Researcher: A phenylalanine, with isoleucines beside it on the same helix, marks this site on a response regulator receiver domain-containing protein from Flavobacteriaceae.

The target sequence is: MTPIILVDDQPIANFITKKLLEIEGYKDNVKDYTDALIALELAKSESEAIIFLDLNMPVMSGWDFLEEMKKLGLSHKTIILSSSTSKLDIEKAKQYPCVVEYIVKPLNKIKLSKISPYLKTG

The starting minibinder, 70 residues long, is: SLFRREKRRLARKIASGEMTKQQALQEAYEAAKSGVNEDENLDLLMLIHSYSTRGERAKFAALAESDDDQ

Modelled complex:
């Protein structure tokens, strides 16, 4: 069972994502964090994980998180979940091989179905 | 329906300035956490959360009068 790690400084955003995952049958091993540094420590200890990552977070942005993953050699599949529709942000995300999808908030069942292959096979 | 009634109620309060988007989010969040009418309350939470804060009163005024809730 591959852990799913939710990283967003807004508790409501994590709650929505967690509930959508549960509805779609991904109840097992979902951990949510509002502190990106704590989430990064978990990611370091996991041999395999799937990360839902917000970009705009205080102290450690989603970009900072991705840079730390790169420095540490972590290649966990990462889904960016952001309110930004900026072409610059979308293009920047492509520079990180671990990022498999960029989803504009809000997450919903349709958007989640697009990434379900990454969730099922781990 | 509960969703339509609560959507209209909260959207009107935001539009009038009686409630901020953040206050409405917190109320919808608590309702969704309660487990009562979970699907409808989650849909409401997600709908309110989807709106940006810029120009929110006008956007929620339009939402309050919308018959299309999907």
């Amino acid at each position: 069972m591959t852990p799913i790690i939710l990283v967003d400084d807004q508790p409501i955003a994590n709650f929505i994502t967690k509930k959508l995952l549960e509805i779609e049958g991904y109840k097992d091993n979902v951990k949510d964090y509002t502190d990106a540094l704590i989430a990064l420590e978990l990611a370091k200890s996991e041999s395999e994980a799937i990360i839902f990552l917000d970009l705009n977070m205080p102290v450690m942005s989603g970009w900072d998180f991705l840079e730390e993953m790169k420095k540490l050699g972590l290649s966990h599949k990462t889904i960016i979940l952001s309110s930004s529709t900026s072409k610059l942000d979308i293009e920047k995300a492509k520079q990180y091989p671990c990022v498999v999808e960029y989803i504009v908030k809000p997450l919903n069942k349709i958007k989640l179905s697009k990434i379900s292959p990454y969730l099922k096979t781990g | 329906s509960l969703f339509r009634r609560e959507k209209r109620r909260l959207a009107r309060k935001i539009a009038s300035g009686e409630m901020t988007k953040q206050q409405a989010l917190q109320e919808a969040y608590e309702a969704a956490k309660s487990g009562v009418n979970e699907d409808e309350n989650l849909d409401l939470l997600m709908l309110i959360h989807s709106y940006s804060t810029r120009g929110e009163r006008a956007k929620f005024a339009a939402l309050a009068e919308s018959d299309d809730d999907q």

How do they meet?

Modeller: All structures and binding effects here are predictions, and none of these binders has been made or assayed. The binder's second helix lies against target Ile12 and Phe15. Its third helix covers those too, and reaches Ile16, Lys19, Leu20 and the loop residue Pro106. Each round mutates the incumbent, the best binder so far.

Researcher: The first round pairs Ala32Leu with His49Trp. Ala32 touches target Phe15, and His49 touches target Ile16. What happens?

Modeller: Predicted affinity falls sharply, and the binder has no reliable placement. Both side chains grow, so crowding is plausible, but neither can be blamed individually.

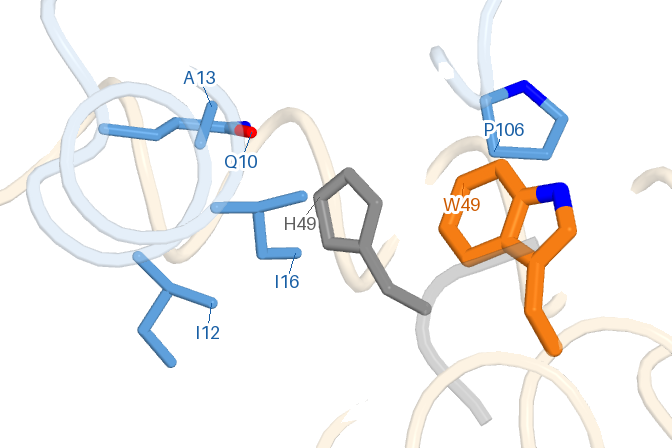
His49Trp laid onto the earlier pose, with the old side chain gray, the new one orange, and target residues including Ile12, Ile16 and Pro106 blue. Here and below, any dashes link polar atoms that lie close in one sampled model; only those that persist from model to model count as bonds in the text.

Researcher: What about Thr53Ile? That third-helix threonine has no steady contact with the target.

Modeller: The calculation strongly favors it, and it becomes the incumbent. Ile53 rests against target Lys105 and Pro106, while binder Leu25 gains contact with target Ile12. A larger, nonpolar side chain probably suits the proline ring and the hydrocarbon stretch of the lysine.

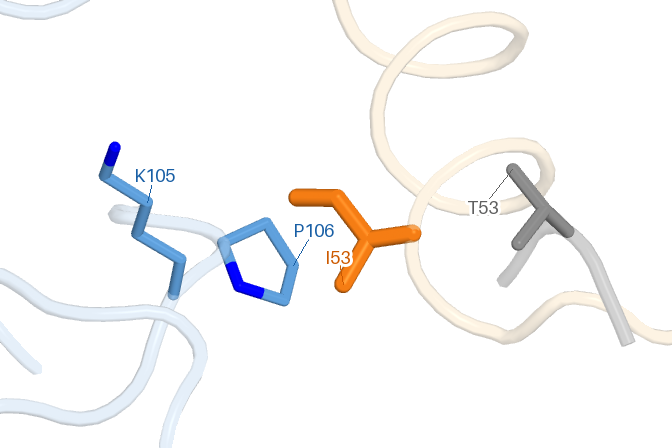
Thr53Ile beside target Lys105 and Pro106, with the old binder laid onto the new pose.

Researcher: Leu45, in the third helix, nestles among target Ile12, Phe15 and Ile16. How does Leu45Trp fare?

Modeller: It is far inferior by the score. No dependable binding arrangement emerges, perhaps because the rigid indole is too large for the space leucine occupies.

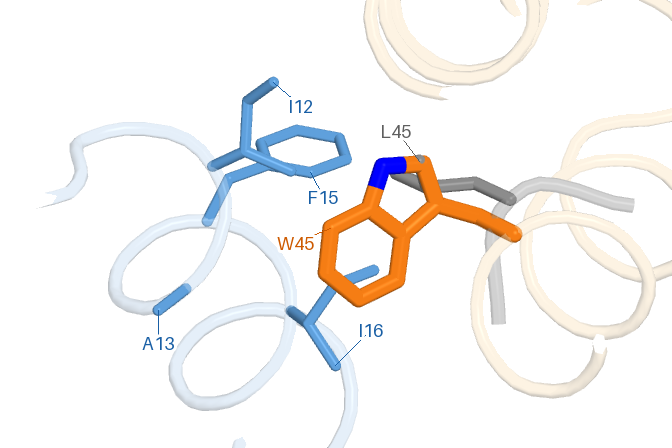
Leu45Trp with target Ile12, Ala13, Phe15 and Ile16.

Researcher: Its neighbor Met46 lies against target Ile16 and Leu20. What does Met46Tyr do?

Modeller: It is expected to hurt. Tyrosine contacts target Asn108 and hydrogen bonds to it, but leaves both of methionine's partners. The new bond apparently fails to repay the lost hydrophobic packing.

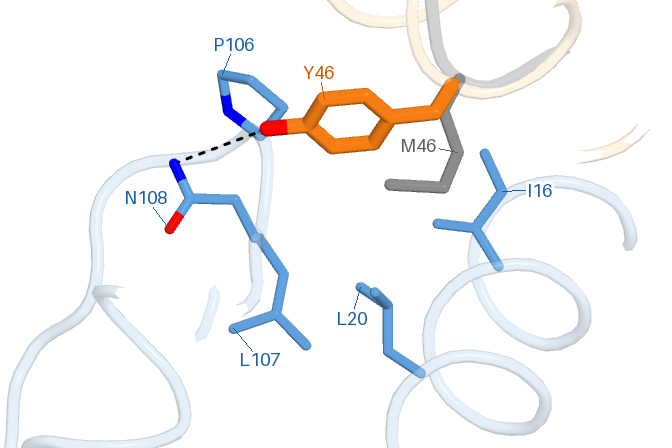
Met46Tyr with target Ile16, Leu20 and the loop from Pro106 to Asn108.

Researcher: On the second helix, Tyr29 covers target Ile12 and Phe15. And Tyr29Gln?

Modeller: That mutation is heavily disfavored by the calculation, and the binder's position becomes uncertain. Glutamine offers a polar amide in place of a broad ring, probably a poor cover for these hydrophobic residues.

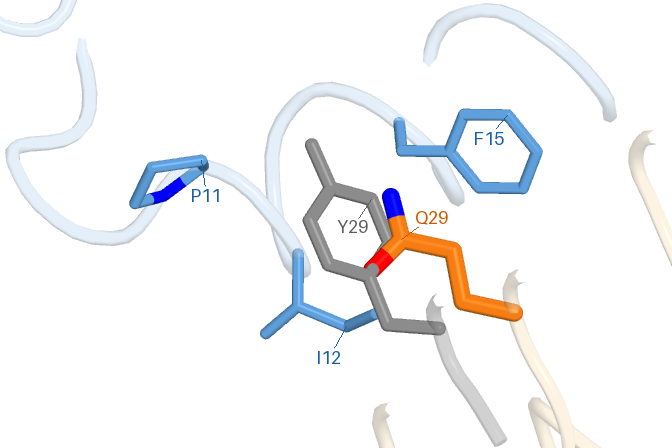
Tyr29Gln with target Pro11, Ile12 and Phe15.

Researcher: Asp43Arg and His49Tyr come together in the third helix. Asp43 has no steady target partner, while His49 meets target Ile16.

Modeller: Predicted affinity rises, and both mutations carry forward alongside Ile53. Tyr49 spans target Ile12, Ile16 and Pro106, linking the helix and loop sides of the site. Arg43 makes no lasting contact. The tyrosine's wider packing is a plausible explanation, but the charge reversal could also contribute, and this round cannot separate them.

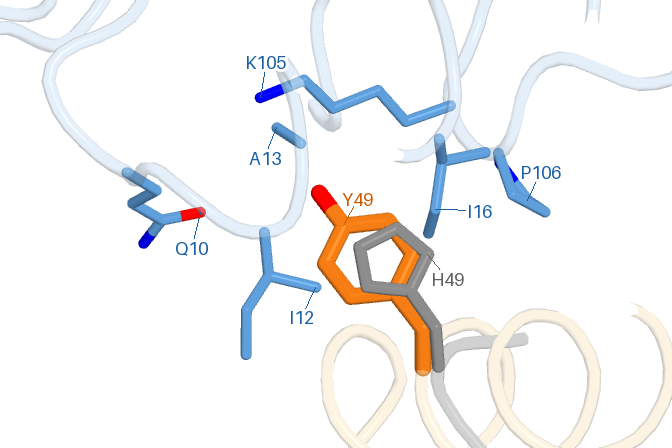
His49Tyr among target residues including Ile12, Ile16 and Pro106.

Researcher: What if Leu45, still touching target Ile12, Phe15 and Ile16, is shortened by Leu45Val?

Modeller: The variant is inferior by the score. Valine retains only Ile16, although binder Glu38 gains a salt bridge to target Lys19 relative to the incumbent. Valine probably lacks the reach to fill the patch, and its branching near the backbone is less suited to a helix.

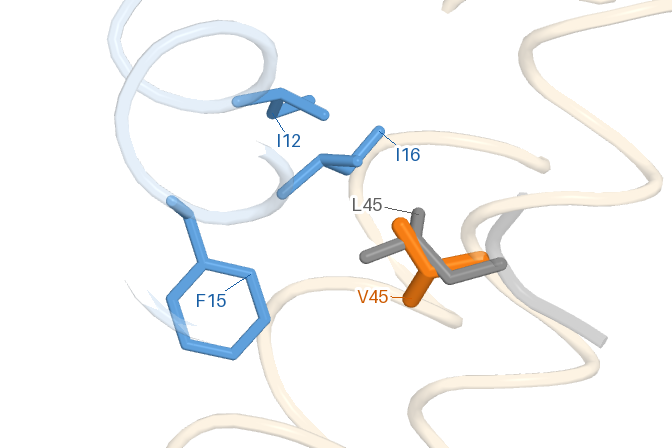
Leu45Val with target Ile12, Phe15 and Ile16.

Researcher: The next round combines Leu25Tyr and Leu45Met. Leu25, in the second helix, touches target Ile12, which Leu45 contacts along with Phe15 and Ile16.

Modeller: Together they are expected to hurt badly. The complex is too uncertain to assign contacts. Tyrosine might crowd Ile12, or flexible methionine might fit less snugly than leucine, but their effects are entangled.

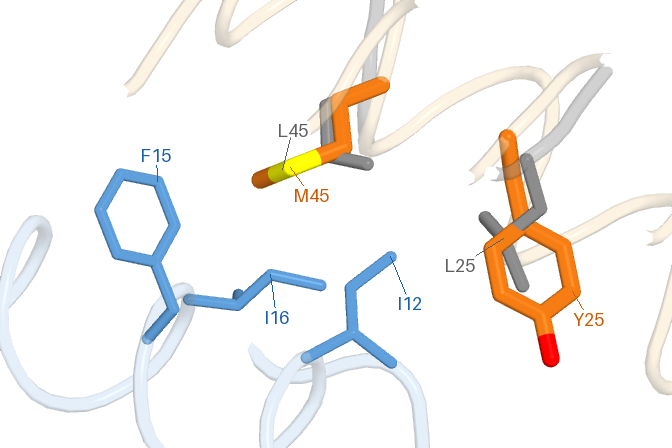
Leu45Met and Leu25Tyr with target Ile12, Phe15 and Ile16.

Researcher: How about Leu42Asp with Ser50Phe? Both sit in the third helix, Leu42 against target Lys19 and Ser50 against target Pro106.

Modeller: There is a large fall in predicted affinity, with no trustworthy placement of the binder. Aspartate could in principle pair with lysine, but it gives up the nonpolar surface that lies along the lysine's stalk. Phenylalanine may also be too bulky beside the proline. Either could account for the loss.

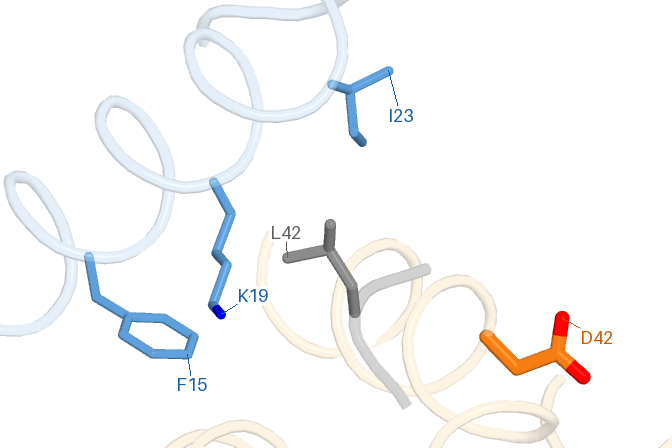
Leu42Asp laid onto the earlier pose, with target Phe15, Lys19 and Ile23.

Researcher: Tyr29Thr and Leu42Arg replace the ring on target Ile12 and Phe15 and the leucine on target Lys19. What follows?

Modeller: The calculation strongly disfavors the pair and settles on no clear complex. Threonine probably covers less of the hydrophobic surface, and arginine may be repelled by Lys19, though neither effect is isolated.

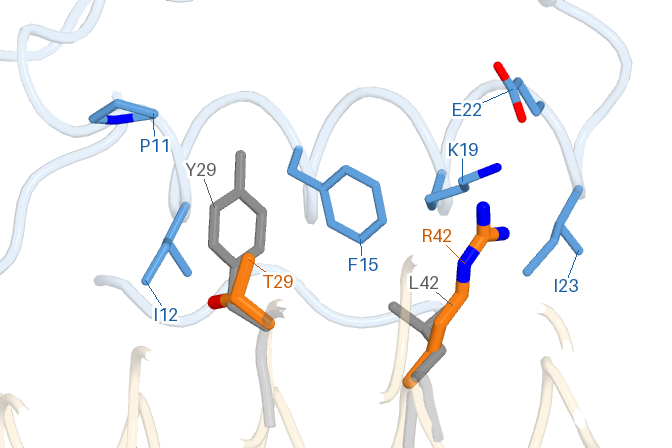
Leu42Arg and Tyr29Thr laid onto the earlier pose, near target residues including Ile12, Phe15 and Lys19.

Researcher: And Tyr29Ile with Ala32Arg? Both original residues touch target Phe15, and Tyr29 also meets target Ile12.

Modeller: By the score, this is far inferior, and how it would dock is unresolved. Isoleucine stays hydrophobic but lacks a flat ring, while arginine brings bulk and charge to a close contact. Either change, or both, could disturb the packing around Phe15.

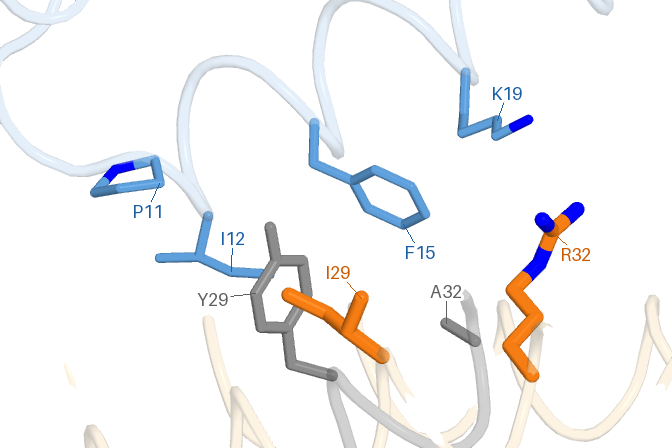
Tyr29Ile and Ala32Arg with target Pro11, Ile12, Phe15 and Lys19.

Researcher: Leu45Phe comes with Ile53Leu. In the incumbent, Leu45 meets target Ile12, Phe15 and Ile16, and Ile53 meets target Lys105 and Pro106.

Modeller: Predicted affinity drops steeply. Phe45 keeps the same partners, but Leu53 holds only Pro106. Elsewhere, binder Leu42 gains target Phe15, binder Lys33 loses it, and binder Ser50 loses target Pro106. The larger ring may shift the helices, or leucine may fit the loop poorly. Touching the same residues does not guarantee an equally good fit.

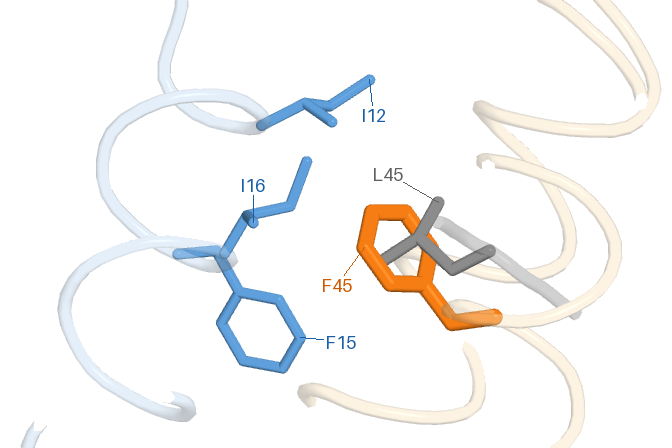
Leu45Phe with target Ile12, Phe15 and Ile16.

Researcher: What does Tyr29Ser do alone, at the position covering target Ile12 and Phe15?

Modeller: It is expected to hurt greatly. Serine only grazes Ile12 and no longer contacts Phe15. Taken with the glutamine variant, this suggests that a polar group cannot stand in for the packing surface of tyrosine's ring.

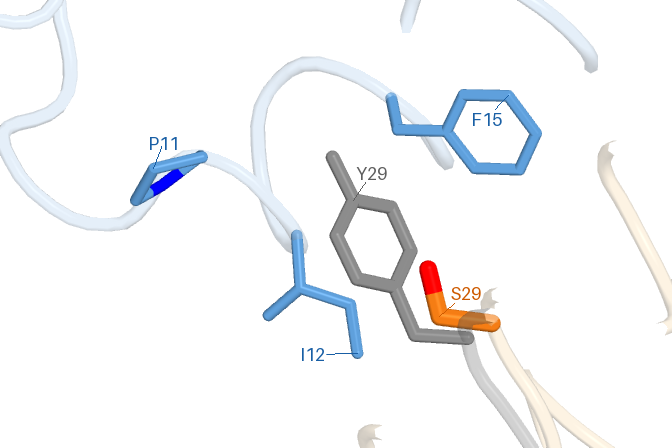
Tyr29Ser with target Pro11, Ile12 and Phe15.

Researcher: Lys21Leu changes a second-helix residue with no steady target contact. How does it compare?

Modeller: It is favored by the calculation and joins the incumbent. Leu21 has no steady target partner either, though binder Tyr49 now also touches target Ala13. The contacts do not really explain the gain; an indirect effect on the helices or on overall charge is possible.

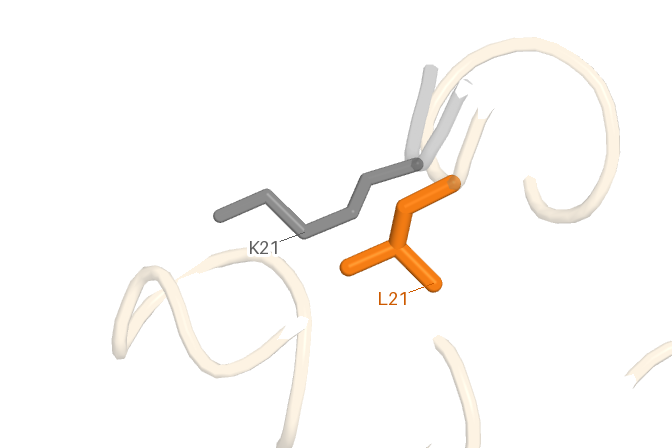
Lys21Leu, with no target residue near enough to be drawn.

Researcher: Ile53Val trims the side chain lying on target Lys105 and Pro106. What is the result?

Modeller: Predicted affinity is essentially unchanged, so Ile53 stays. Valine keeps both partners. Since it is close in shape to the original threonine, nonpolar character probably matters more here than isoleucine's extra carbon.

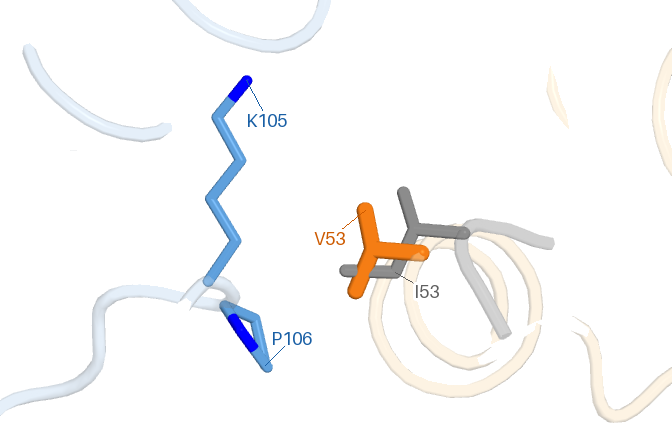
Ile53Val with target Lys105 and Pro106.

Researcher: How does Met46Gln fare, given methionine's contacts with target Ile16 and Leu20?

Modeller: The calculation disfavors it. Gln46 trades that packing for a hydrogen bond to the backbone of target Leu107. Binder Tyr49 gains hydrogen bonds to target Gln10 and Lys105 but comes off Pro106. As with Met46Tyr, polar bonds seem a poor exchange for hydrophobic contact, perhaps because the groups must shed water to form them.

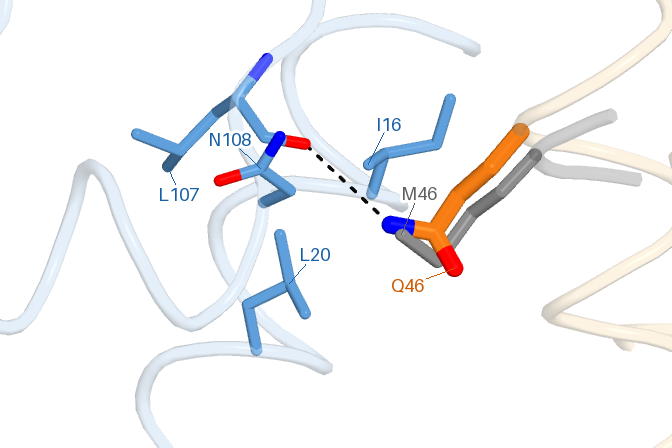
Met46Gln with target Ile16, Leu20, Leu107 and Asn108.

Researcher: In this incumbent, Leu45 sits against target Phe15 and Ile16. What about Leu45Ser?

Modeller: Predicted affinity falls a long way. Serine merely brushes target Ile12. Binder Tyr29 picks up target Pro11 and binder Glu38 forms a salt bridge with target Lys19, but these apparently cannot offset leaving the hydrophobic center unfilled.

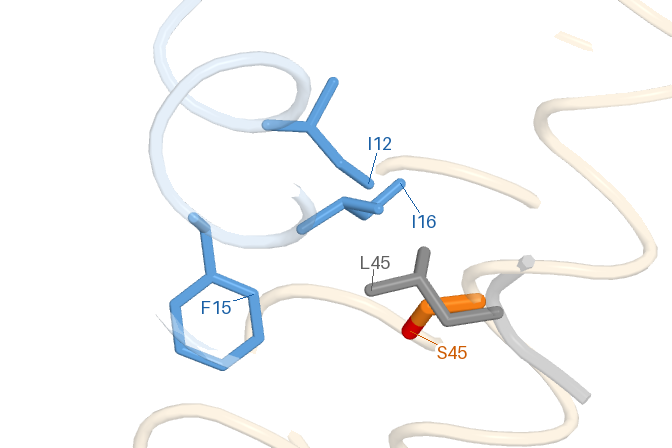
Leu45Ser with target Ile12, Phe15 and Ile16.

Researcher: Which design is best overall?

Modeller: The one carrying Lys21Leu, Asp43Arg, His49Tyr and Thr53Ile. It is far superior to the start by the score, and its interface is predicted with confidence.

Its sequence is: SLFRREKRRLARKIASGEMTLQQALQEAYEAAKSGVNEDENLRLLMLIYSYSIRGERAKFAALAESDDDQ

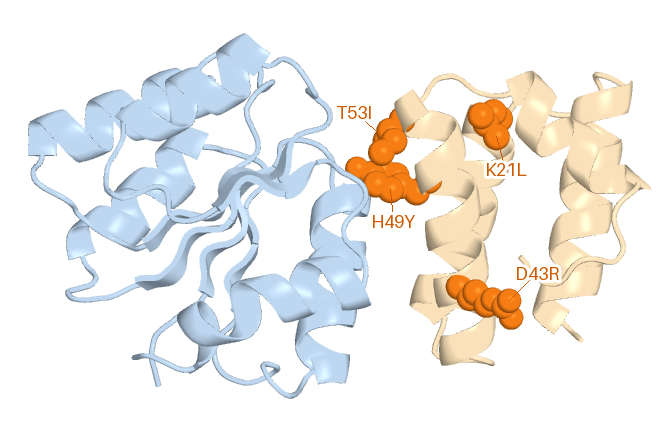
The whole final complex, with the target pale blue, the binder pale orange and side chains that differ from the start as orange spheres.

Researcher: So what does this target want from a binder?

Modeller: The predictions favor closely fitted hydrophobic cover over target Ile12, Phe15 and Ile16, extended to the loop at Lys105 and Pro106. On the binder, that means tyrosine's ring at position 29, leucine at 45, flexible nonpolar methionine at 46, and isoleucine or valine at 53. Tyr49 bridges the target's helix and loop, though its predicted benefit is seen only together with Arg43. Leu21 is favored without directly touching the target.

The predictions argue against shrinking Leu45 or swapping it for a bulky ring, against small or flexible polar residues at 29, and against trading the packing of Met46 for hydrogen bonds. They also lean toward keeping binder Leu25, Ala32, Leu42 and Ser50, with less certainty, since those positions change only in paired mutations.